# Side-chain swaps in a minibinder against arsenate reductase

The target was a bacterial arsenate reductase.

Target sequence: MEKKQKVLILCSGNSARSQMAEGFLREMAGDRFEVMSAGTEPAEEVNPLAVTVMQEDGIDISSQQPKDLSLYLGKTFIHYLIIVCSKAHDACPRVWPGLMSENNRLYWPVDDPAAVEGSEEERLEAFRSARNELRDELAAWVASL

Starting binder: QSMDERILSFLRKKARELVREYSAEDLKENPEKYFEDIYEEMPEEFKEYDKGMIFEMFETVLEDEINQ

Here is the predicted structure of the unmutated complex.
């Protein structure tokens, strides 16, 4: 059997956007990819609203955990690096040691859904919007491969 | 040329030699068997990288060469 290509999805807190992206990519292409995510400043837990909106799409990410990028940087060889927020993009090394090609460094900035203030429903809608954007970007990317 | 590119270039050369000498089945069954000698031949400067990561680079390159 062929080895799965490793994909690392990077965000700042690794609690929302990168966790939702990890869940989608594993669901849609986990037979092809070994999917991981990490943060430059990892939070304590996966955001409950991210768990909620992913469950609406039938994907359970409740067992996923925020992780520091130091677990992977310089230690794990990866085929693709996907950066989903500007804060992580700015904090990330310009050259990632152990990345297959710099052409496989992808930048898909998505607004932080946790920054939206308001009612519970307004906050939930922010997470749904980020979820849908990430799902659509990942689906298009996988189809292009 | 970056350190990654230099290491990958070295490993591709070695992988090409391996696919000329061994079957795809033998190479896929136990790539570690072939890696130790290659690692010993590597320039010392490449060994600043984690050996496990270098082995992953080797596995990736070997699979690419097998599938050509």
């Amino acid at each position: 059997m062929e080895k799965k290509q490793k994909v690392l999805i990077l965000c700042s807190g690794n609690s929302a956007r990168s966790q939702m992206a990890e869940g989608f990519l594993r669901e849609m292409a986990g037979d092809r990819f070994e999917v991981m995510s990490a943060g430059t400043e990892p939070a304590e837990e996966v955001n409950p609203l991210a768990v909620t909106v992913m469950q609406e799409d039938g994907i359970d990410i409740s067992s996923q955990q925020p992780k520091d990028l130091s677990l992977y940087l310089g230690k794990t060889f990866i085929h693709y690096l996907i950066i989903v927020c500007s804060k992580a993009h700015d904090a990330c090394p310009r050259v990632w040691p152990g990345l297959m090609s710099e052409n496989n460094r992808l930048y898909w900035p998505v607004d932080d859904p946790a920054a939206v203030e308001g009612s519970e429903e307004e906050r939930l809608e922010a997470f749904r919007s980020a979820r849908n954007e990430l799902r659509d970007e990942l689906a298009a990317w996988v189809a292009s491969l | 040329q970056s350190m990654d590119e230099r290491i990958l270039s070295f490993l591709r050369k070695k992988a090409r030699e391996l696919v000329r000498e061994y079957s795809a089945e033998d190479l896929k069954e136990n790539p570690e068997k072939y890696f130790e000698d290659i690692y010993e031949e590597m320039p010392e400067e490449f060994k600043e990288y984690d050996k496990g990561m270098i082995f992953e680079m080797f596995e990736t390159v070997l699979e690419d060469e097998i599938n050509q």

Every structure and every effect on binding described here came from computation rather than experiment.

## 1. E56L

The predicted effect of E56L on affinity was severely detrimental. On binder helix 5, E56 had formed a salt bridge with target K6 and a hydrogen bond to the backbone of target F77. A leucine side chain can make neither, which may be why no convincing bound arrangement emerged. The starting design remained the parent.

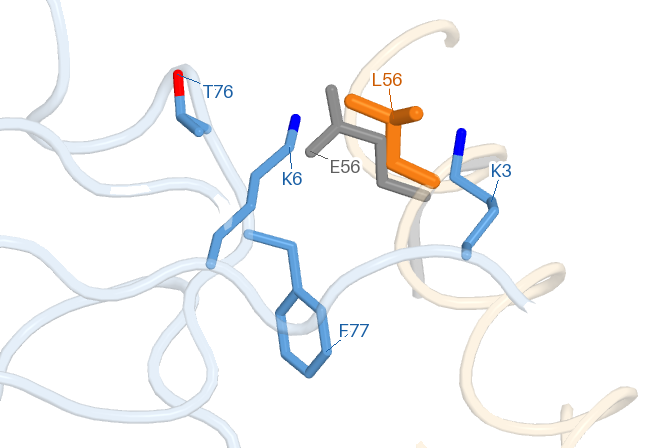
E56L laid onto the parent's pose, with the old side chain gray, the new one orange, and target K3, K6, T76 and F77 blue. The close-ups each come from a single predicted structure, whose polar contacts are dashed; a bond that most other predictions lack is treated as absent in the text.

## 2. E56M and E63R

After E56M and E63R, modelled binding was greatly reduced. Binder E63, also on helix 5, had sat near the like-charged target E2, so arginine might have eased a repulsion. Methionine, however, removed the carboxylate that paired with target K6. The complex was too uncertain to show what either swap did.

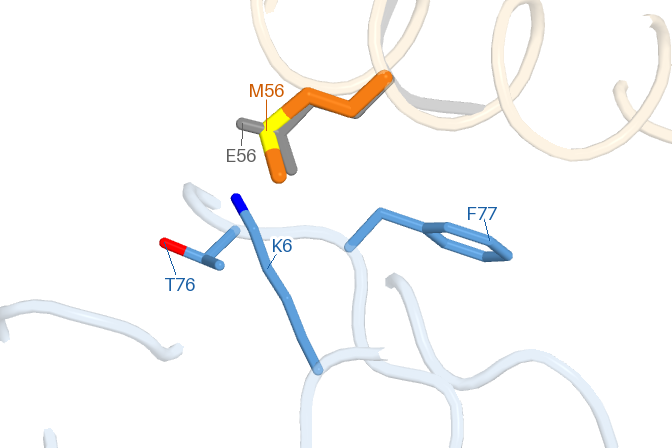
E56M laid onto the parent's pose beside target K6, T76 and F77.

## 3. T60D

Relative to the parent, T60D was predicted to bind better. The helix 5 threonine had rested against target F77 and M100. Aspartate kept F77 and traded M100 for target H79, which it both touched and hydrogen-bonded. A carboxylate is a good partner for a histidine NH, and that bond plausibly explained the gain. This variant became the parent.

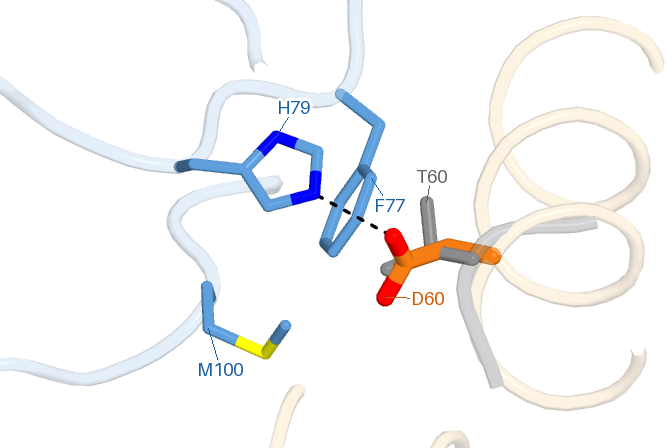
T60D with target F77, H79 and M100.

## 4. R12M and E56I

Carrying R12M and E56I, the binder was expected to attach far less firmly, and it could not be placed reliably. Its R12, on helix 1, had made no lasting target contact. Suspicion therefore fell on isoleucine, which could not replace the polar bonds to target K6 and F77, although the swaps were not tested separately.

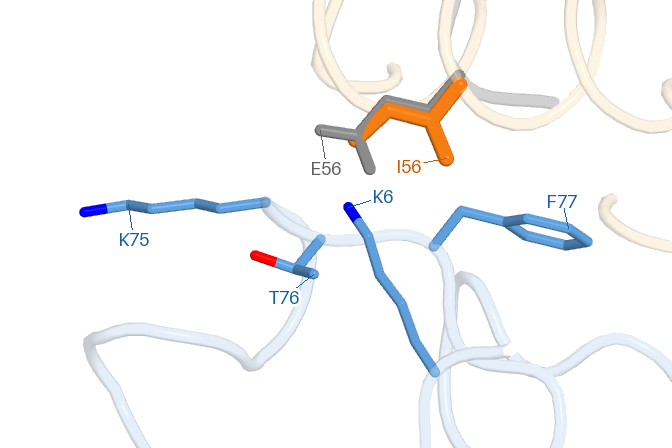
E56I superposed on the parent's pose, with target K6, K75, T76 and F77.

## 5. L8V and E63K

Had L8V and E63K been adopted, the target would have been held much more weakly, according to the prediction. Binder L8, on helix 1, had grazed target F77 and M100, while E63 in this parent hydrogen-bonded to the backbone of target K3. Valine is shorter and less suited to a helix, and lysine reverses the charge. Either could have hurt, but there was no trustworthy complex to inspect.

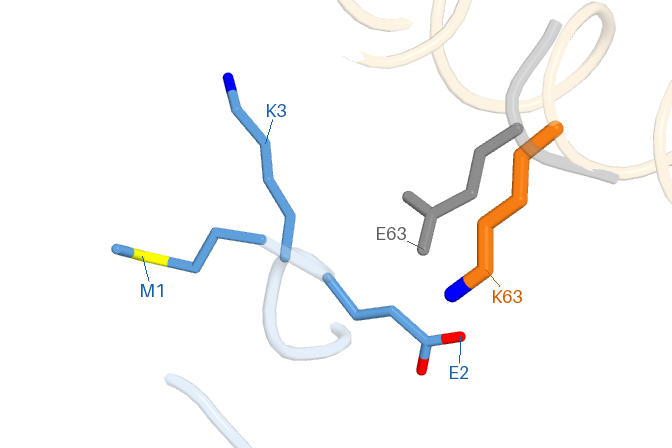
E63K with target M1, E2 and K3.

## 6. D50N

In the D50N variant, computed binding was essentially preserved. This binder loop residue only brushed target G74 and K75, both before and after, so its charge apparently mattered little despite the nearby lysine. The swap was not kept.

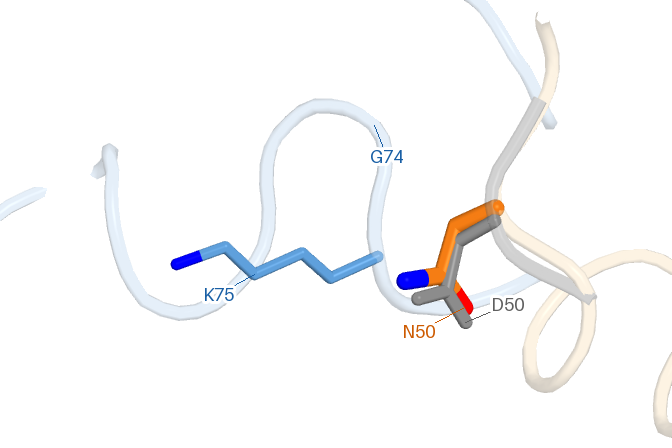
D50N beside target G74 and K75.

## 7. D4H and Y49G

The predicted effect of D4H with Y49G was detrimental. On binder helix 1, D4 had lain against target P97 and hydrogen-bonded to the backbone of G98 and L99; histidine merely skimmed target W96, G98 and L99. Glycine removed the loop tyrosine's contact with target P97, although binder D50 settled against target K75. Both losses affected the same target loop, and either could have accounted for the decline.

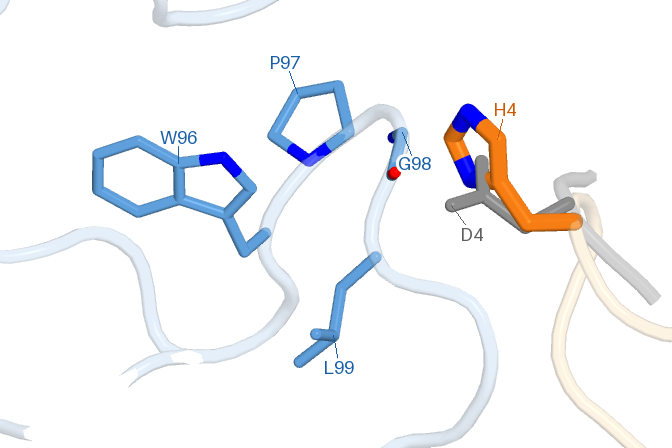
D4H with target W96, P97, G98 and L99.

## 8. R12Y and E56Y

Modelled binding after R12Y and E56Y fell steeply, leaving no well-defined complex. Binder R12 had lacked a steady partner on the target, whereas tyrosine at 56 put a bulky, neutral ring where a carboxylate had met target K6. That looked like one cause, though an indirect effect of R12Y remained possible.

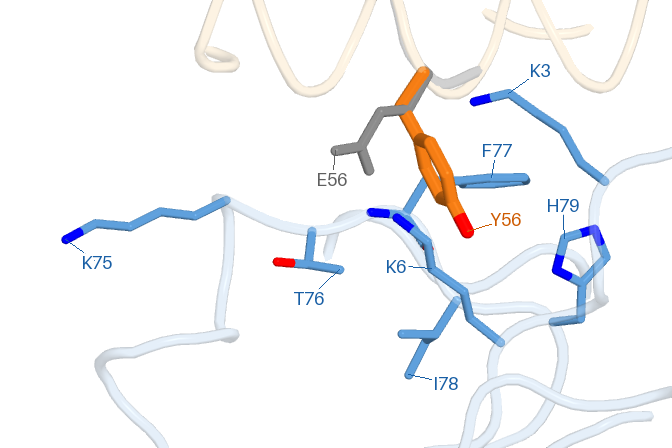
E56Y laid onto the parent's pose among target residues including K6, T76, F77 and H79.

## 9. M57W and E63Q

Compared with the parent, M57W with E63Q was predicted to bind far worse. Binder M57, on helix 5, had leaned on target F77, and a rigid indole may not have fitted there. Glutamine might also have weakened the hydrogen bond to the backbone of target K3. With the binder's placement unresolved, neither idea could be checked.

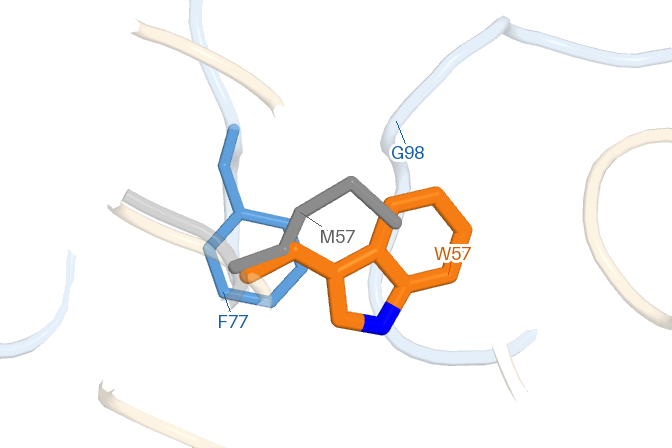
M57W beside target F77 and G98.

## 10. S2T

Carrying S2T, the binder was expected to attach about as firmly as before. Neither serine nor threonine at this N-terminal loop position engaged the target consistently, so the extra methyl presumably had little to act on. The T60D design stayed the parent.

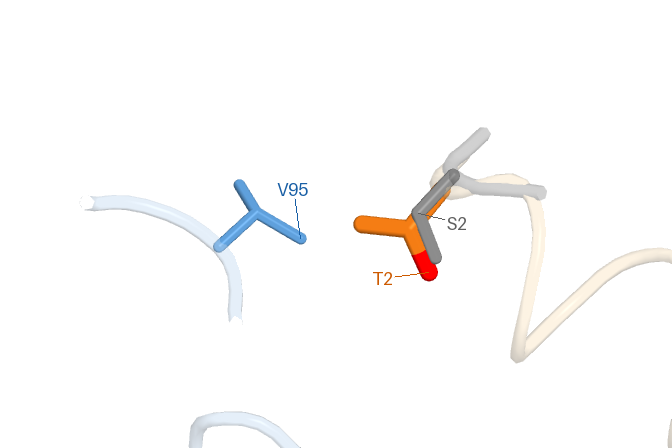
S2T with target V95.

## 11. D4N and N67K

With D4N and N67K, the target was predicted to be held much more tightly. Binder N4 retained the contact with target P97 and the backbone hydrogen bonds to G98 and L99, and added one to the backbone of W96. An amide donates as well as accepts hydrogen bonds, which probably suited this loop better than a carboxylate did. Binder L8 also came to rest on target M100.

Position 67, on binder helix 5, had no stable target contact in either parent or variant. The structure thus pointed toward D4N, but no variant isolated it. Both swaps joined T60D in the new parent.

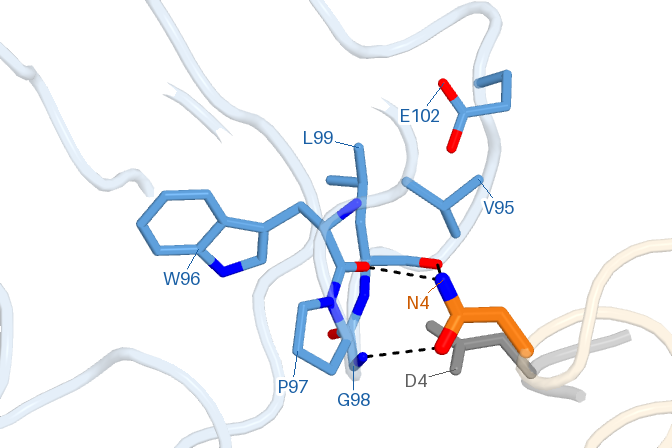
D4N with target V95, W96, P97, G98, L99 and E102.

## 12. E56R

In the E56R variant, computed binding was sharply diminished. The parent's glutamate had lain against target F77 while bonding to its backbone and pairing with K6. Arginine would have faced that lysine with a second positive charge, a likely reason that no dependable complex was found.

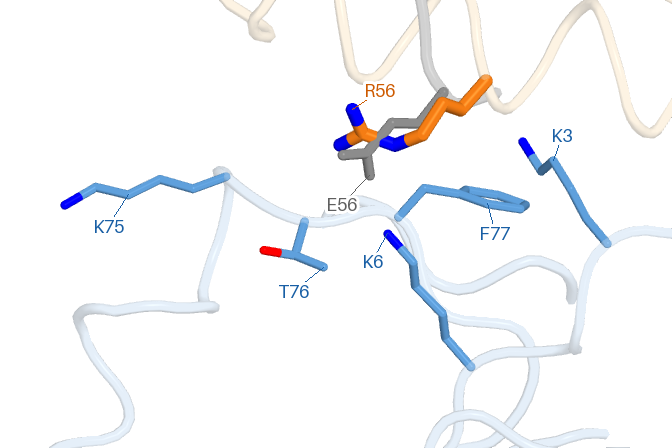
E56R with target K3, K6, K75, T76 and F77.

## 13. E56Y

The predicted effect of E56Y alone was detrimental. Tyrosine still touched target F77, but the backbone hydrogen bond and the K6 salt bridge were gone, and binder D60 no longer packed against target H79. Binder N4 gained a hydrogen bond to target E102, while binder E5 and M57 reached target E102 and G98, respectively. These additions did not compensate, suggesting that packing was no substitute for the glutamate's polar bonds.

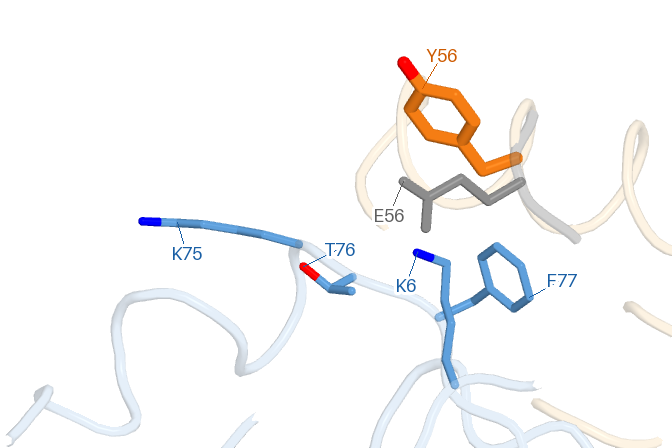
E56Y with target K6, K75, T76 and F77.

## 14. M53W

After M53W, modelled binding dropped drastically. On binder helix 5, M53 had nestled between two target loops, touching G74, K75, T76 and F77 in one and P97 and G98 in the other. Flexible methionine can follow such a surface. Tryptophan was probably too large and stiff, and it yielded no credible binding geometry.

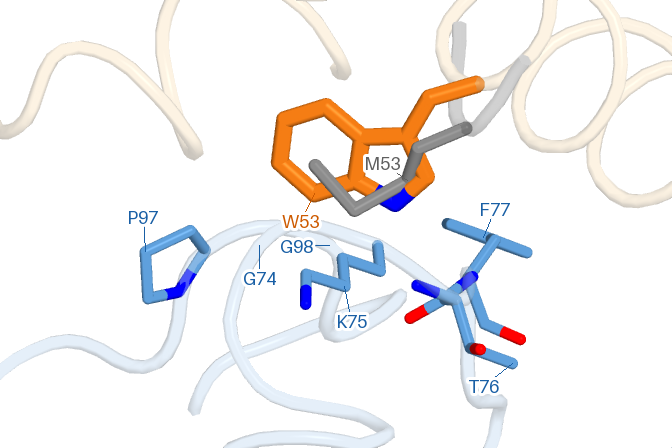
M53W with target G74 to F77, P97 and G98.

## 15. M53R and D60E

Relative to the parent, M53R with D60E was predicted to bind much worse. Arginine brought charge into the methionine's snug site, and the longer glutamate may have disturbed the hydrogen bond to target H79. The binder's position was uncertain, and the two effects could not be separated.

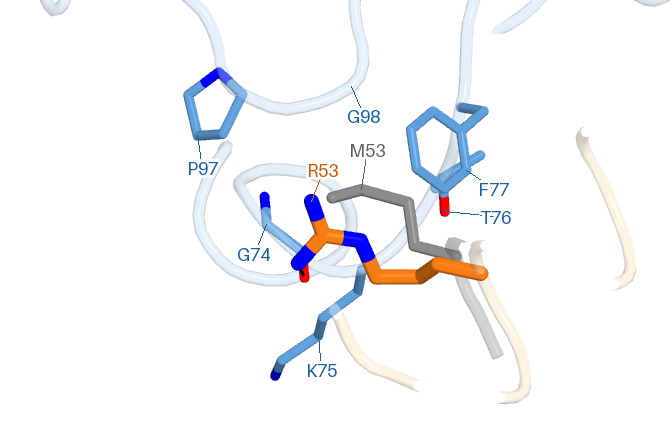
M53R with target G74 to F77, P97 and G98.

## 16. E45I

Carrying E45I, the binder was expected to attach with roughly equal firmness. This helix 4 position made no persistent target contact with either side chain, which probably explained why so large a chemical change was tolerated. The swap was not carried forward.

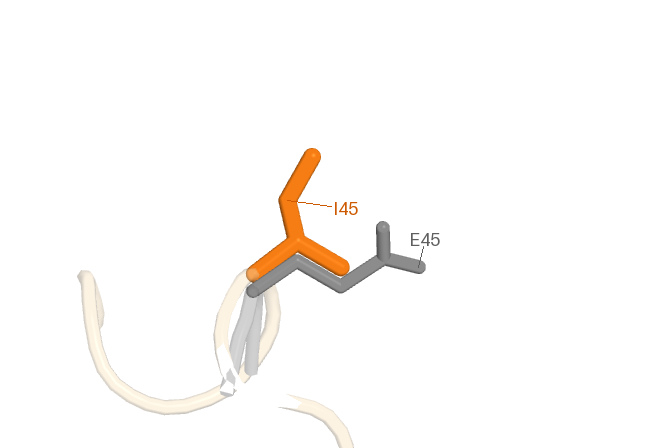
E45I, with no target residue near enough to be drawn.

## 17. E56I and D60L

Had E56I and D60L been adopted, the predicted hold on the target would have been far weaker. The two binder carboxylates had flanked target F77, bonding to its backbone, to K6 and to H79. Hydrocarbon side chains could supply none of those bonds, consistent with the lack of a clear bound arrangement.

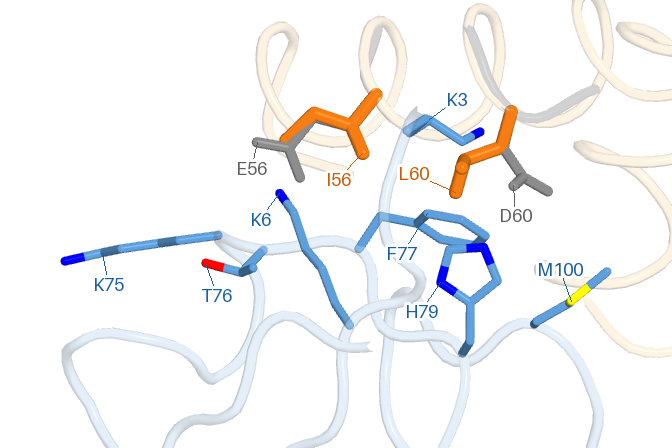
E56I and D60L laid onto the parent's pose, with target residues including K6, F77, H79 and M100.

## 18. M53T and E56V

In the variant with M53T and E56V, computed binding was greatly diminished, and the complex was poorly defined. Threonine probably lacked the reach to span both target loops, and valine could not pair with target K6. Two β-branched residues may also have unsettled binder helix 5.

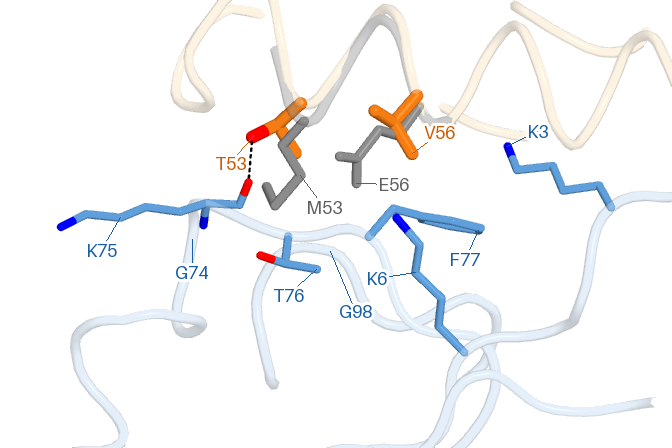
M53T and E56V with target K3, K6, G74 to F77 and G98.

## 19. M53H and E59I

The predicted effect of M53H with E59I was strongly detrimental. Binder E59, on helix 5, had formed a salt bridge with target K3 in the starting design but hardly reached it in this parent. Replacing the well-packed M53 with a polar ring therefore seemed the likelier cause, though neither a reliable complex nor a single swap confirmed it.

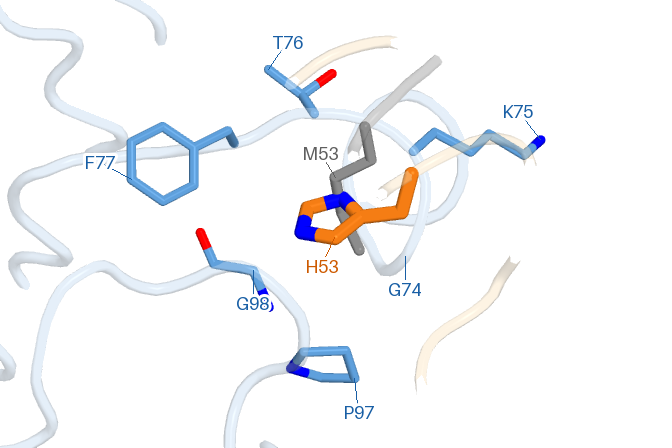
M53H with target G74 to F77, P97 and G98.

## What the target wants from a binder

The best design was variant 11, carrying D4N, T60D and N67K. Its interface was modelled with confidence, and it was predicted to bind far better than the starting design.

Final binder: QSMNERILSFLRKKARELVREYSAEDLKENPEKYFEDIYEEMPEEFKEYDKGMIFEMFEDVLEDEIKQ

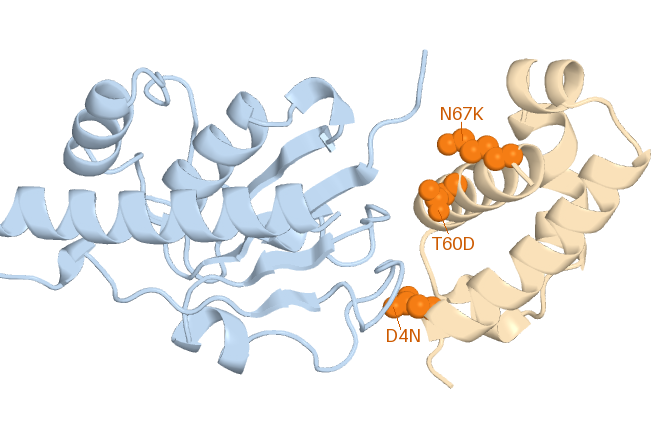
The final complex, with the target pale blue, the binder pale orange and the side chains changed from the start as orange spheres.

The predictions favored a binder that engaged two target loops, around F77 and P97, with flexible packing and well-placed polar groups. On binder helix 5, that meant methionine at 53 to bridge the loops, methionine at 57 against target F77, glutamate at 56 for target K6 and the F77 backbone, and aspartate at 60 for target H79. On helix 1, the best design offered a small amide at 4 to the backbone of target W96, G98 and L99, and leucine at 8 to target M100. The binder's loop residue Y49 covered target P97.

The predictions argued most consistently against replacing binder E56 or M53: every variant that did so fared worse, although many carried a second swap. Hydrophobic, aromatic or positive residues at 56 were disfavored, as was a bulky ring at 53. The swaps at binder positions 2, 45 and 50, on or beyond the rim of the interface, made little predicted difference.